Variants of a nanobody against a cyanobacterial response regulatory protein

The target is a response regulatory domain-containing protein from Cyanobacteriota: MSTTLMGTILIVEDTLSELELMSHYLRESGYNVINAIGAKEALNKVLEQKPDVIVTDVVMPGMSGFELCRRLKTHPVTEKIPIVICSSKNQEIDRLWGMKQGADAYLTKPFTREQILRAIKSVAL

The starting nanobody, numbered sequentially along its chain like the target: QVQLVESGGGMVQPGGSLRLSCAASGFTFSSYAMSWVRRAPGKGPEWVSTIWFSNGDTYYADSVKGRFTISRDNAKNTLYLQMNSLKPEDTALYYCARIPPFGPSPTEYDYWGQGTQVTVSS

Computed backbone of the complex, before any changes:
């Protein structure tokens, strides 16, 4: 069975087990996956490797995923890259808050393989 | 030092109106999203409304939609809540609350004031 790469996803997640799980889900589906364990590393990798979609957790040491999102969306080089926010906050106001930060999709934890794939497909082109 | 001072509460009959104010000082008010939160007797805090820091996009709890209007005047460092068609269940201590920038939720606050009492009864 051959796998065709469907694009490059940057995953920003400081918890290694969650990072490995998300990477596994996406690689199985044919994505090329780049990892970052925090927002600073993510900023550098976005410029260097130009991912097609960014998936970021919210709560991380230092810069949160929301601050990362705002920085990427207000920078002319990176503003077009779709961003999927992952958060344990699951109320409608939390989703609206995340979307107001510039997110293109909002994924609540815990999520299934199908849910993360759907979120990425909803913003990819 | 961050300070939030609420005012404008009082007693009002059902169907009446009140306008709450919150004077903010000690921070760059225009850079923060702000919320109104209320605490009814015997209950925990209930989110009422949130206003975004830029052009004032607004969000409301279902229980107050269509009756309450949140607004802000960034030049005066003041947050407002216009409360119309008041009901007895709106009786509560109303707090002005500041949302930390990039916080995980608009219902988690880093500062709030002393509150102003709203009582709706005949």
């Amino acid at each position: 069975m051959s796998t065709t790469l469907m694009g490059t996803i940057l995953i920003v997640e400081d918890t290694l087990s969650e990072l490995e799980l998300m990477s596994h889900y996406l690689r199985e589906s044919g994505y090329n996956v780049i990892n970052a364990i925090g927002a600073k590393e993510a900023l550098n990798k976005v410029l260097e490797q130009k991912p097609d979609v960014i998936v970021t957790d919210v709560v991380m040491p230092g810069m949160s995923g929301f601050e990362l999102c705002r920085r990427l969306k207000t920078h002319p080089v990176t503003e077009k890259i779709p961003i999927v926010i992952c958060s344990s906050k699951n109320q409608e106001i939390d989703r609206l808050w995340g979307m107001k930060q510039g997110a293109d999709a909002y994924l609540t934890k815990p999520f299934t393989r199908e849910q993360i794939l759907r979120a990425i497909k909803s913003v990819a082109l | 030092q961050v300070q939030l001072v609420e005012s404008g509460g009082g007693m009002v009959q059902p169907g009446g109106s009140l306008r709450l104010s919150c004077a903010a000082s000690g921070f760059t008010f225009s850079s923060y999203a702000m919320s109104w939160v209320r605490r009814a007797p015997g209950k925990g805090p209930e989110w009422v409304s949130t206003i975004w820091f830029s052009n004032g996009d607004t969000y409301y709890a279902d229980s107050v939609k269509g009756r309450f209007t949140i607004s802000r005047d960034n030049a005066k460092n003041t947050l407002y809540l216009q409360m119309n068609s008041l009901k007895p269940e709106d009786t509560a201590l109303y707090y002005c609350a500041r949302i930390p920038p990039f916080g995980p939720s608009p219902t988690e606050y880093d500062y709030w004031g002393q509150g102003t009492q709203v009582t709706v009864s005949s």

All structures and effects on binding described here are computed predictions, not measurements.

The first variant changes proline 106 to valine in the binder's CDR3 loop, where the proline rests against the target's Ile93 and Trp97. What would you expect this to do to the strength of binding?

Result: Probably weaken it greatly. The variant cannot be placed reliably on the target. Valine is also nonpolar, so the loss may lie in the shape and backbone restraint of proline's ring.

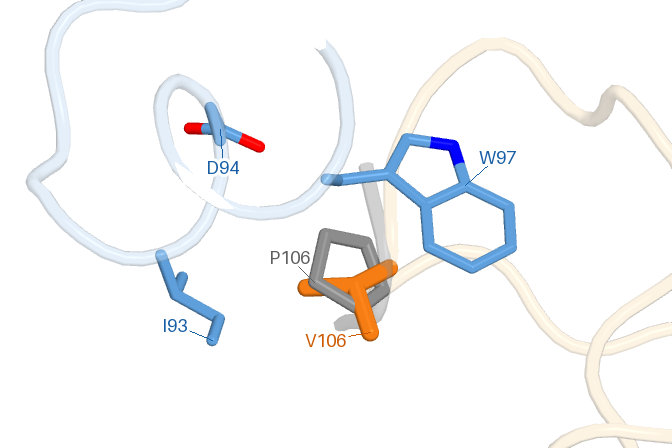
Proline 106 to valine, with the old side chain gray, the new one orange and the target's Ile93, Asp94 and Trp97 blue. Each close-up shows one of several predicted models, with close polar atoms joined by dashes; some don't hold up in repeat predictions, and the text doesn't count them.

In CDR1, the binder's Ala33 also lies against target Trp97. How should alanine 33 to isoleucine rank against the current lead, still the starting design?

Result: Far below it in predicted binding. No dependable binding geometry emerges, and the likely reason is that a branched side chain cannot fit where a methyl group does.

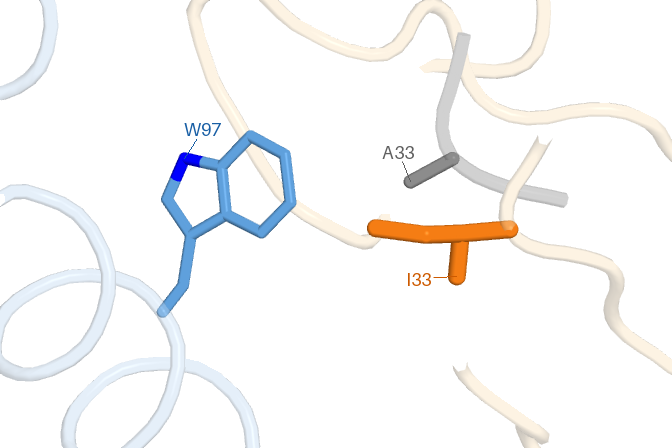
Alanine 33 to isoleucine, beside target Trp97.

Ser105 in CDR3 touches the target's Lys89 and hydrogen-bonds to its Asp94. Is serine 105 to aspartate enhancing, neutral or detrimental for predicted affinity?

Result: Strongly detrimental, and the modelled complex is uncertain. Aspartate might attract the lysine, but it probably replaces a hydrogen bond to Asp94 with repulsion between like charges.

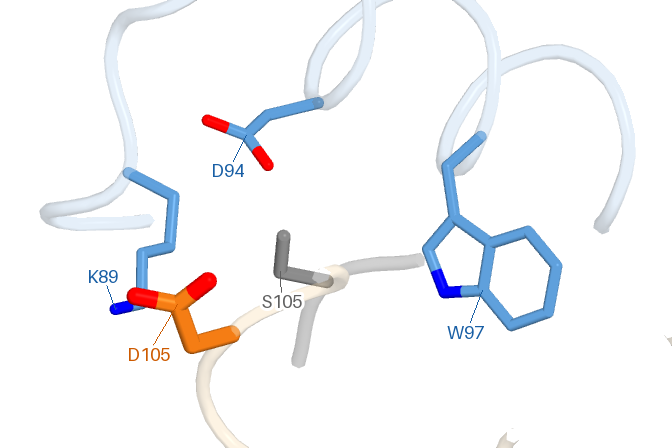
Serine 105 to aspartate, laid onto the earlier pose, with target Lys89, Asp94 and Trp97.

Return to the binder's Pro106, against target Ile93 and Trp97. What does proline 106 to alanine do to the computed affinity?

Result: It lowers it, though less severely than valine. With no trustworthy placement to inspect, we can only infer that the smaller residue is easier to accommodate but still cannot replace the ring.

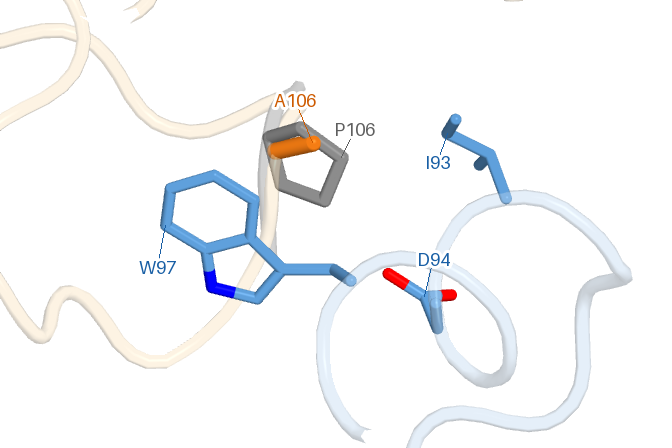
Proline 106 to alanine, with target Ile93, Asp94 and Trp97.

Another CDR3 proline, Pro104, only grazes the target's Val58, Phe66, Lys89 and Trp97. What would you expect proline 104 to isoleucine to do to binding, if anything?

Result: Probably weaken it. The variant's position on the target is unclear. A hydrophobic side chain looks reasonable among these neighbours, so the proline may matter more for shaping the loop than for its contacts.

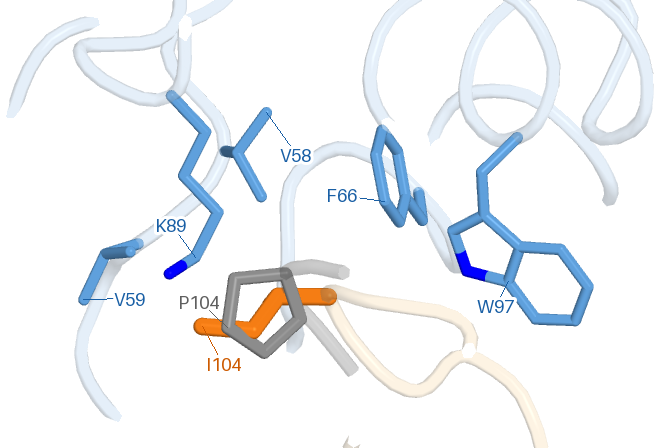
Proline 104 to isoleucine, with target Val58, Val59, Phe66, Lys89 and Trp97.

Now take proline 104 to tryptophan, at the same lightly touching binder position. How should this variant rank against the current lead?

Result: Far below it in the prediction, with no convincing bound arrangement. The bulky indole probably adds crowding to the loss of proline's restraint.

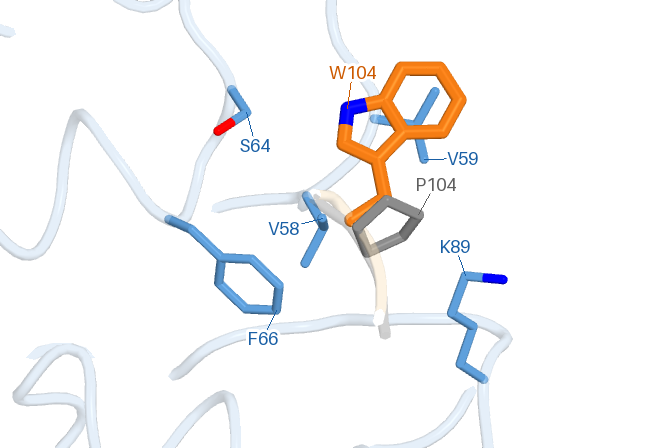
Proline 104 to tryptophan, with target Val58, Val59, Ser64, Phe66 and Lys89.

In CDR2, Tyr59 leans on Ile93 and Leu96 of a target helix. How would you classify the effect of tyrosine 59 to threonine on modelled affinity?

Result: Detrimental. The new contacts cannot be read with confidence, but threonine is presumably too short to cover this hydrophobic patch as the aromatic ring does.

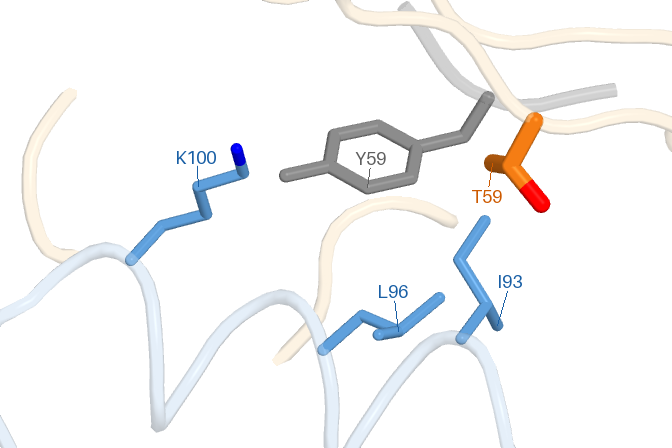
Tyrosine 59 to threonine, with target Ile93, Leu96 and Lys100.

Ser54, also in CDR2, makes no consistent contact with the target. What does serine 54 to aspartate do to the binder's predicted affinity?

Result: It raises it, and this variant becomes the current lead. Asp54 has no lasting partner either, so contacts do not explain the gain. Longer-range electrostatics or an effect on loop shape is possible.

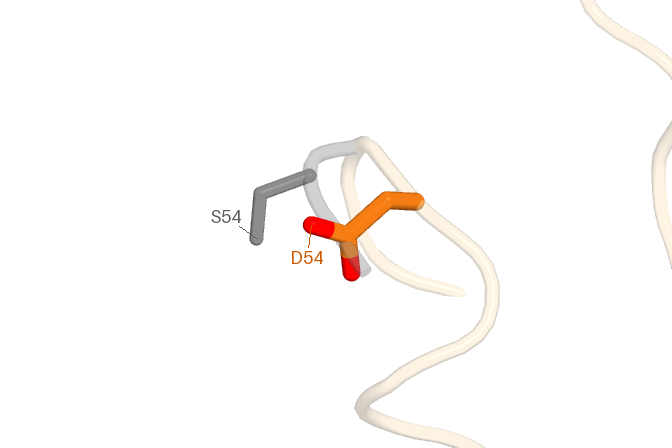
Serine 54 to aspartate, with the old binder laid onto the new pose and no target residue close enough to draw.

With Asp54 carried forward, consider serine 105 to aspartate again. The binder's serine still meets target Lys89 and hydrogen-bonds to Asp94. What do you expect the mutation to do to binding now?

Result: Probably weaken it sharply, as before. Again no reliable complex appears, consistent with repulsion from Asp94 that a change in another loop does not relieve.

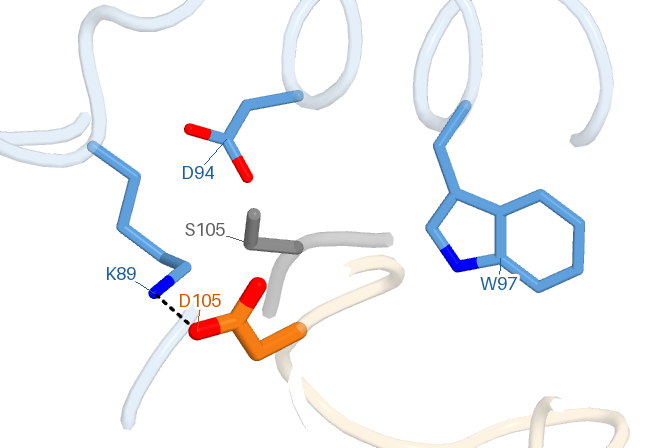
Serine 105 to aspartate, with target Lys89, Asp94 and Trp97.

Thr107 in CDR3 just brushes target Ile93. Where should threonine 107 to isoleucine rank against the current lead?

Result: Far below it in computed binding, with its placement unresolved. So slight a contact does not explain so large a loss, although threonine's hydroxyl may help organize the loop.

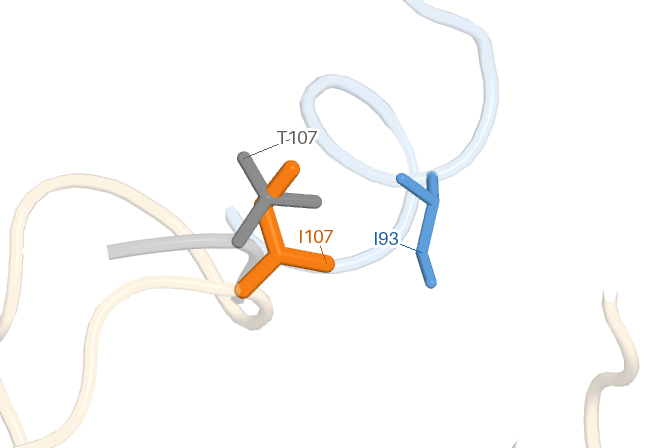
Threonine 107 to isoleucine, beside target Ile93.

Phe102 in CDR3 nestles against the target's Phe66, Glu67 and Arg70, while its backbone hydrogen-bonds to target Ser64. Is phenylalanine 102 to arginine enhancing, neutral or detrimental?

Result: Highly detrimental to predicted affinity, leaving no well-defined complex. Arginine could pair with Glu67, but it likely sacrifices aromatic packing and brings positive charge close to Arg70.

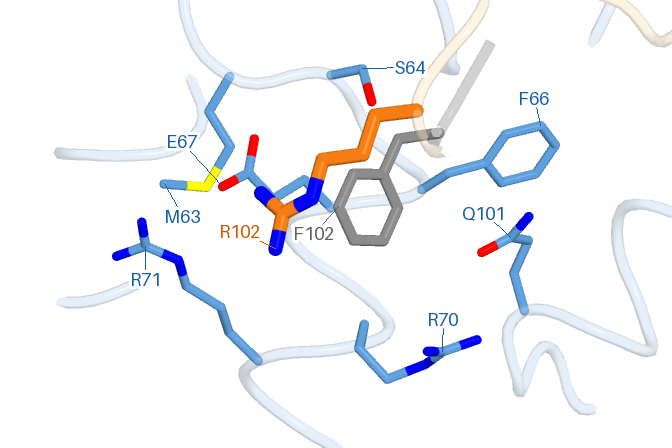
Phenylalanine 102 to arginine, laid onto the earlier pose, with target residues including Ser64, Phe66, Glu67 and Arg70.

Go back to the binder's Ala33, in contact with target Trp97. What does alanine 33 to glycine do to the modelled affinity?

Result: It lowers it greatly, and the binding geometry becomes doubtful. Glycine removes the methyl group and loosens the backbone. Taken with isoleucine, this suggests a space closely matched to alanine.

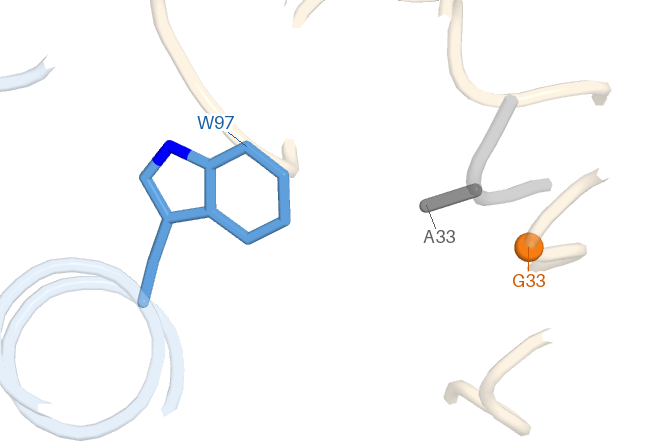
Alanine 33 to glycine, beside target Trp97.

In the current lead, Pro104 lightly touches target Val58, Val59, Phe66, Lys89 and Trp97. What would you expect proline 104 to arginine to do to binding?

Result: Probably weaken it severely. The prediction settles on no credible arrangement. Beyond freeing the backbone, the mutation may force a long, charged side chain into largely nonpolar surroundings.

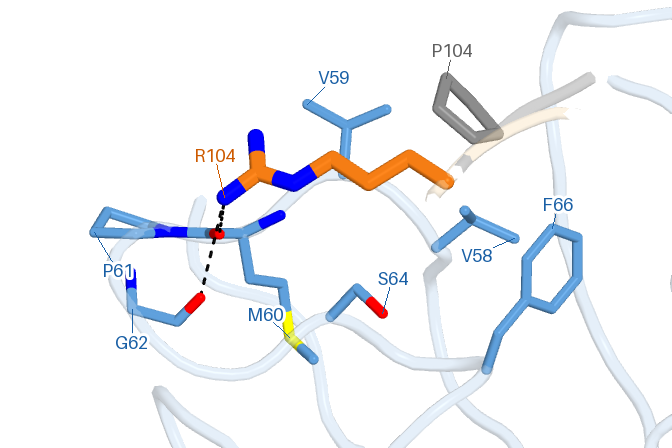
Proline 104 to arginine, with target residues including Val58, Val59, Met60 and Phe66.

Glu108 in CDR3 forms a salt bridge with target Lys89. How should glutamate 108 to tryptophan rank against the current lead?

Result: Far below it in predicted binding. The new contacts are uncertain, but tryptophan cannot preserve the charge pair, which probably helps anchor the loop.

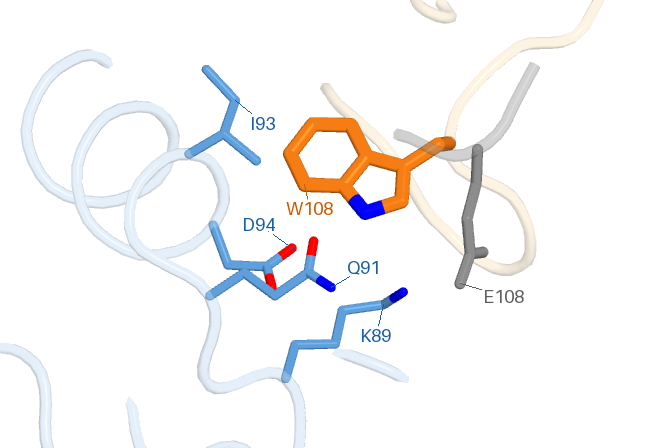
Glutamate 108 to tryptophan, with target Lys89, Gln91, Ile93 and Asp94.

Gly103 in CDR3 hydrogen-bonds through its backbone to target Trp97. How would you classify the effect of glycine 103 to alanine on computed affinity?

Result: Enhancing, so Ala103 joins Asp54 in the current lead. The backbone bond remains and the residue gains no contact. Alanine may help by limiting the loop's flexibility, favoring the bound shape.

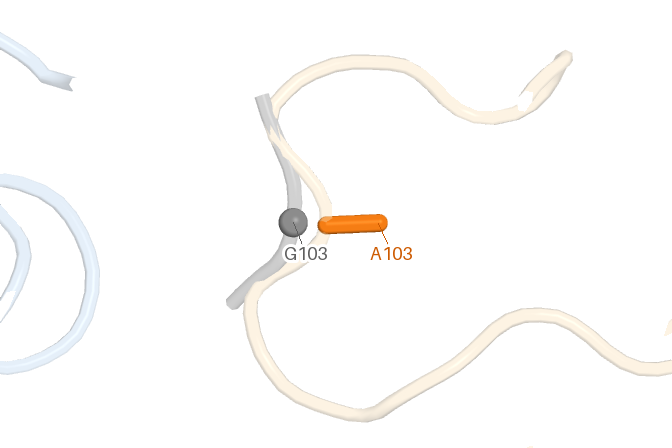
Glycine 103 to alanine, with no target residue drawn.

In this lead, the neighbouring Pro104 sits against target Val59. What does proline 104 to threonine do to the expected affinity?

Result: It lowers it substantially, and the variant has no secure placement. Aliphatic, aromatic, charged and small polar replacements all lose here, which points to proline's hold on the backbone.

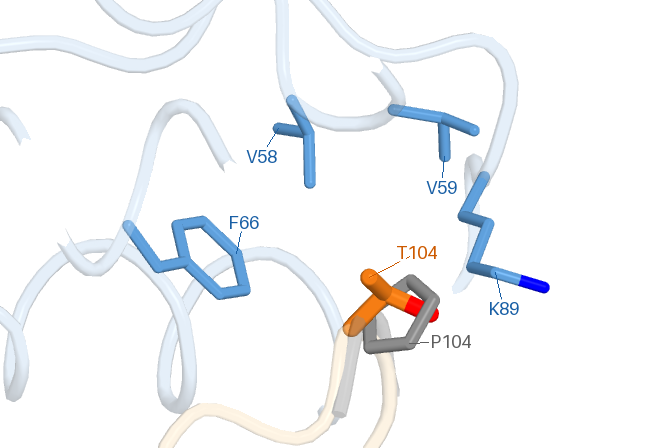
Proline 104 to threonine, with target Val58, Val59, Phe66 and Lys89.

The binder's Tyr59 still covers target Ile93 and Leu96. What would you expect tyrosine 59 to isoleucine to do to the strength of binding?

Result: Probably weaken it. Ile59 keeps both contacts and also touches target Glu92, so touching more residues need not mean a better fit. Since threonine loses too, the patch seems to prefer tyrosine's broad ring.

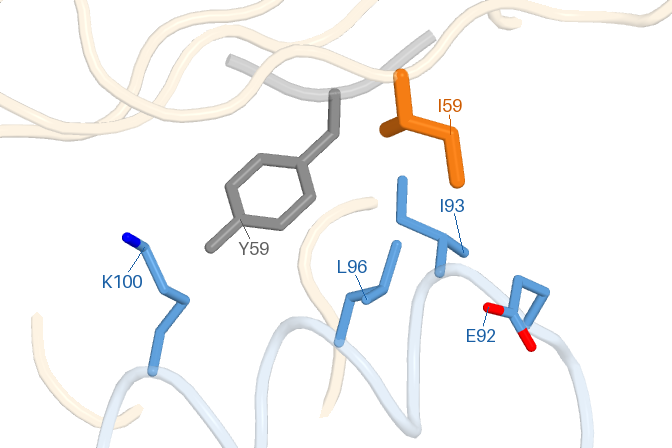
Tyrosine 59 to isoleucine, with target Glu92, Ile93, Leu96 and Lys100.

Trp52 in CDR2 presses against the target's Trp97 and Lys100. How should tryptophan 52 to phenylalanine rank against the current lead?

Result: Above it in predicted binding, and the mutation is kept. Phe52 retains those contacts and adds target Leu96, while the binder's Thr50 now meets target Ile93. The smaller ring may let CDR2 settle closer to the helix.

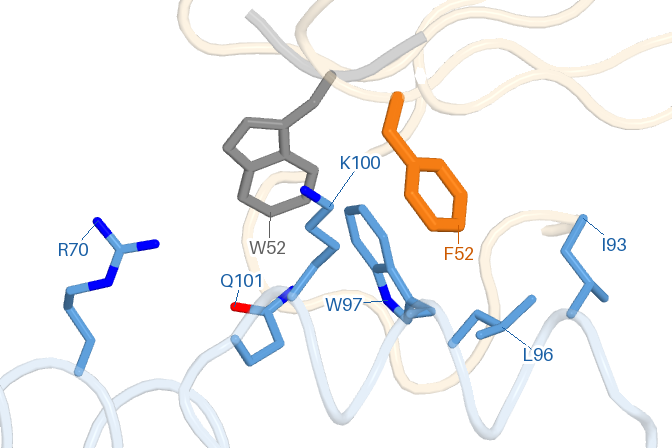
Tryptophan 52 to phenylalanine, with target residues including Ile93, Leu96, Trp97 and Lys100.

The best design overall combines serine 54 to aspartate, glycine 103 to alanine and tryptophan 52 to phenylalanine. It ranks far above the start, with a confidently predicted interface, and its sequence is: QVQLVESGGGMVQPGGSLRLSCAASGFTFSSYAMSWVRRAPGKGPEWVSTIFFDNGDTYYADSVKGRFTISRDNAKNTLYLQMNSLKPEDTALYYCARIPPFAPSPTEYDYWGQGTQVTVSS

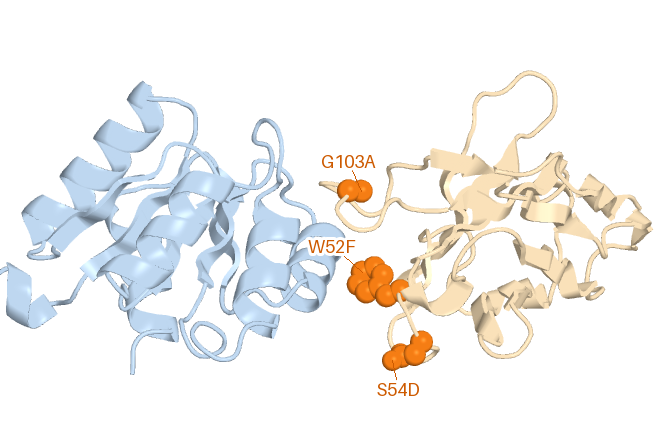
The final complex, with the target pale blue, the binder pale orange and the side chains that differ from the start as orange spheres.

What, then, does this target want from a binder? The predictions favor closely fitted nonpolar packing around its Ile93, Leu96 and especially Trp97. On the binder, that means alanine at 33, phenylalanine over tryptophan at 52, tyrosine at 59 and proline at 106, supported by Trp47, Thr50, Phe53 and Ile99. An aromatic ring at binder position 102 suits the second helical patch, formed by target Phe66, Glu67 and Arg70.

Around this packing, the favored design has matched polar partners. The binder's Ser105 offers a neutral hydroxyl to target Asp94, and its acidic Glu108 and Asp57 pair with target Lys89 and Lys100 respectively. The backbones of binder Pro101 and Ala103 hydrogen-bond to target Gln101 and Trp97. Aspartate is also preferred to serine at binder position 54, for reasons the contacts leave open.

The predictions also appear to favor a restrained CDR3, with alanine at 103, prolines at 104 and 106, and threonine kept at 107. They argue against replacing those prolines, resizing the side chain at 33, giving up the rings at 59 and 102, placing a negative charge beside target Asp94, or breaking the salt bridge to target Lys89.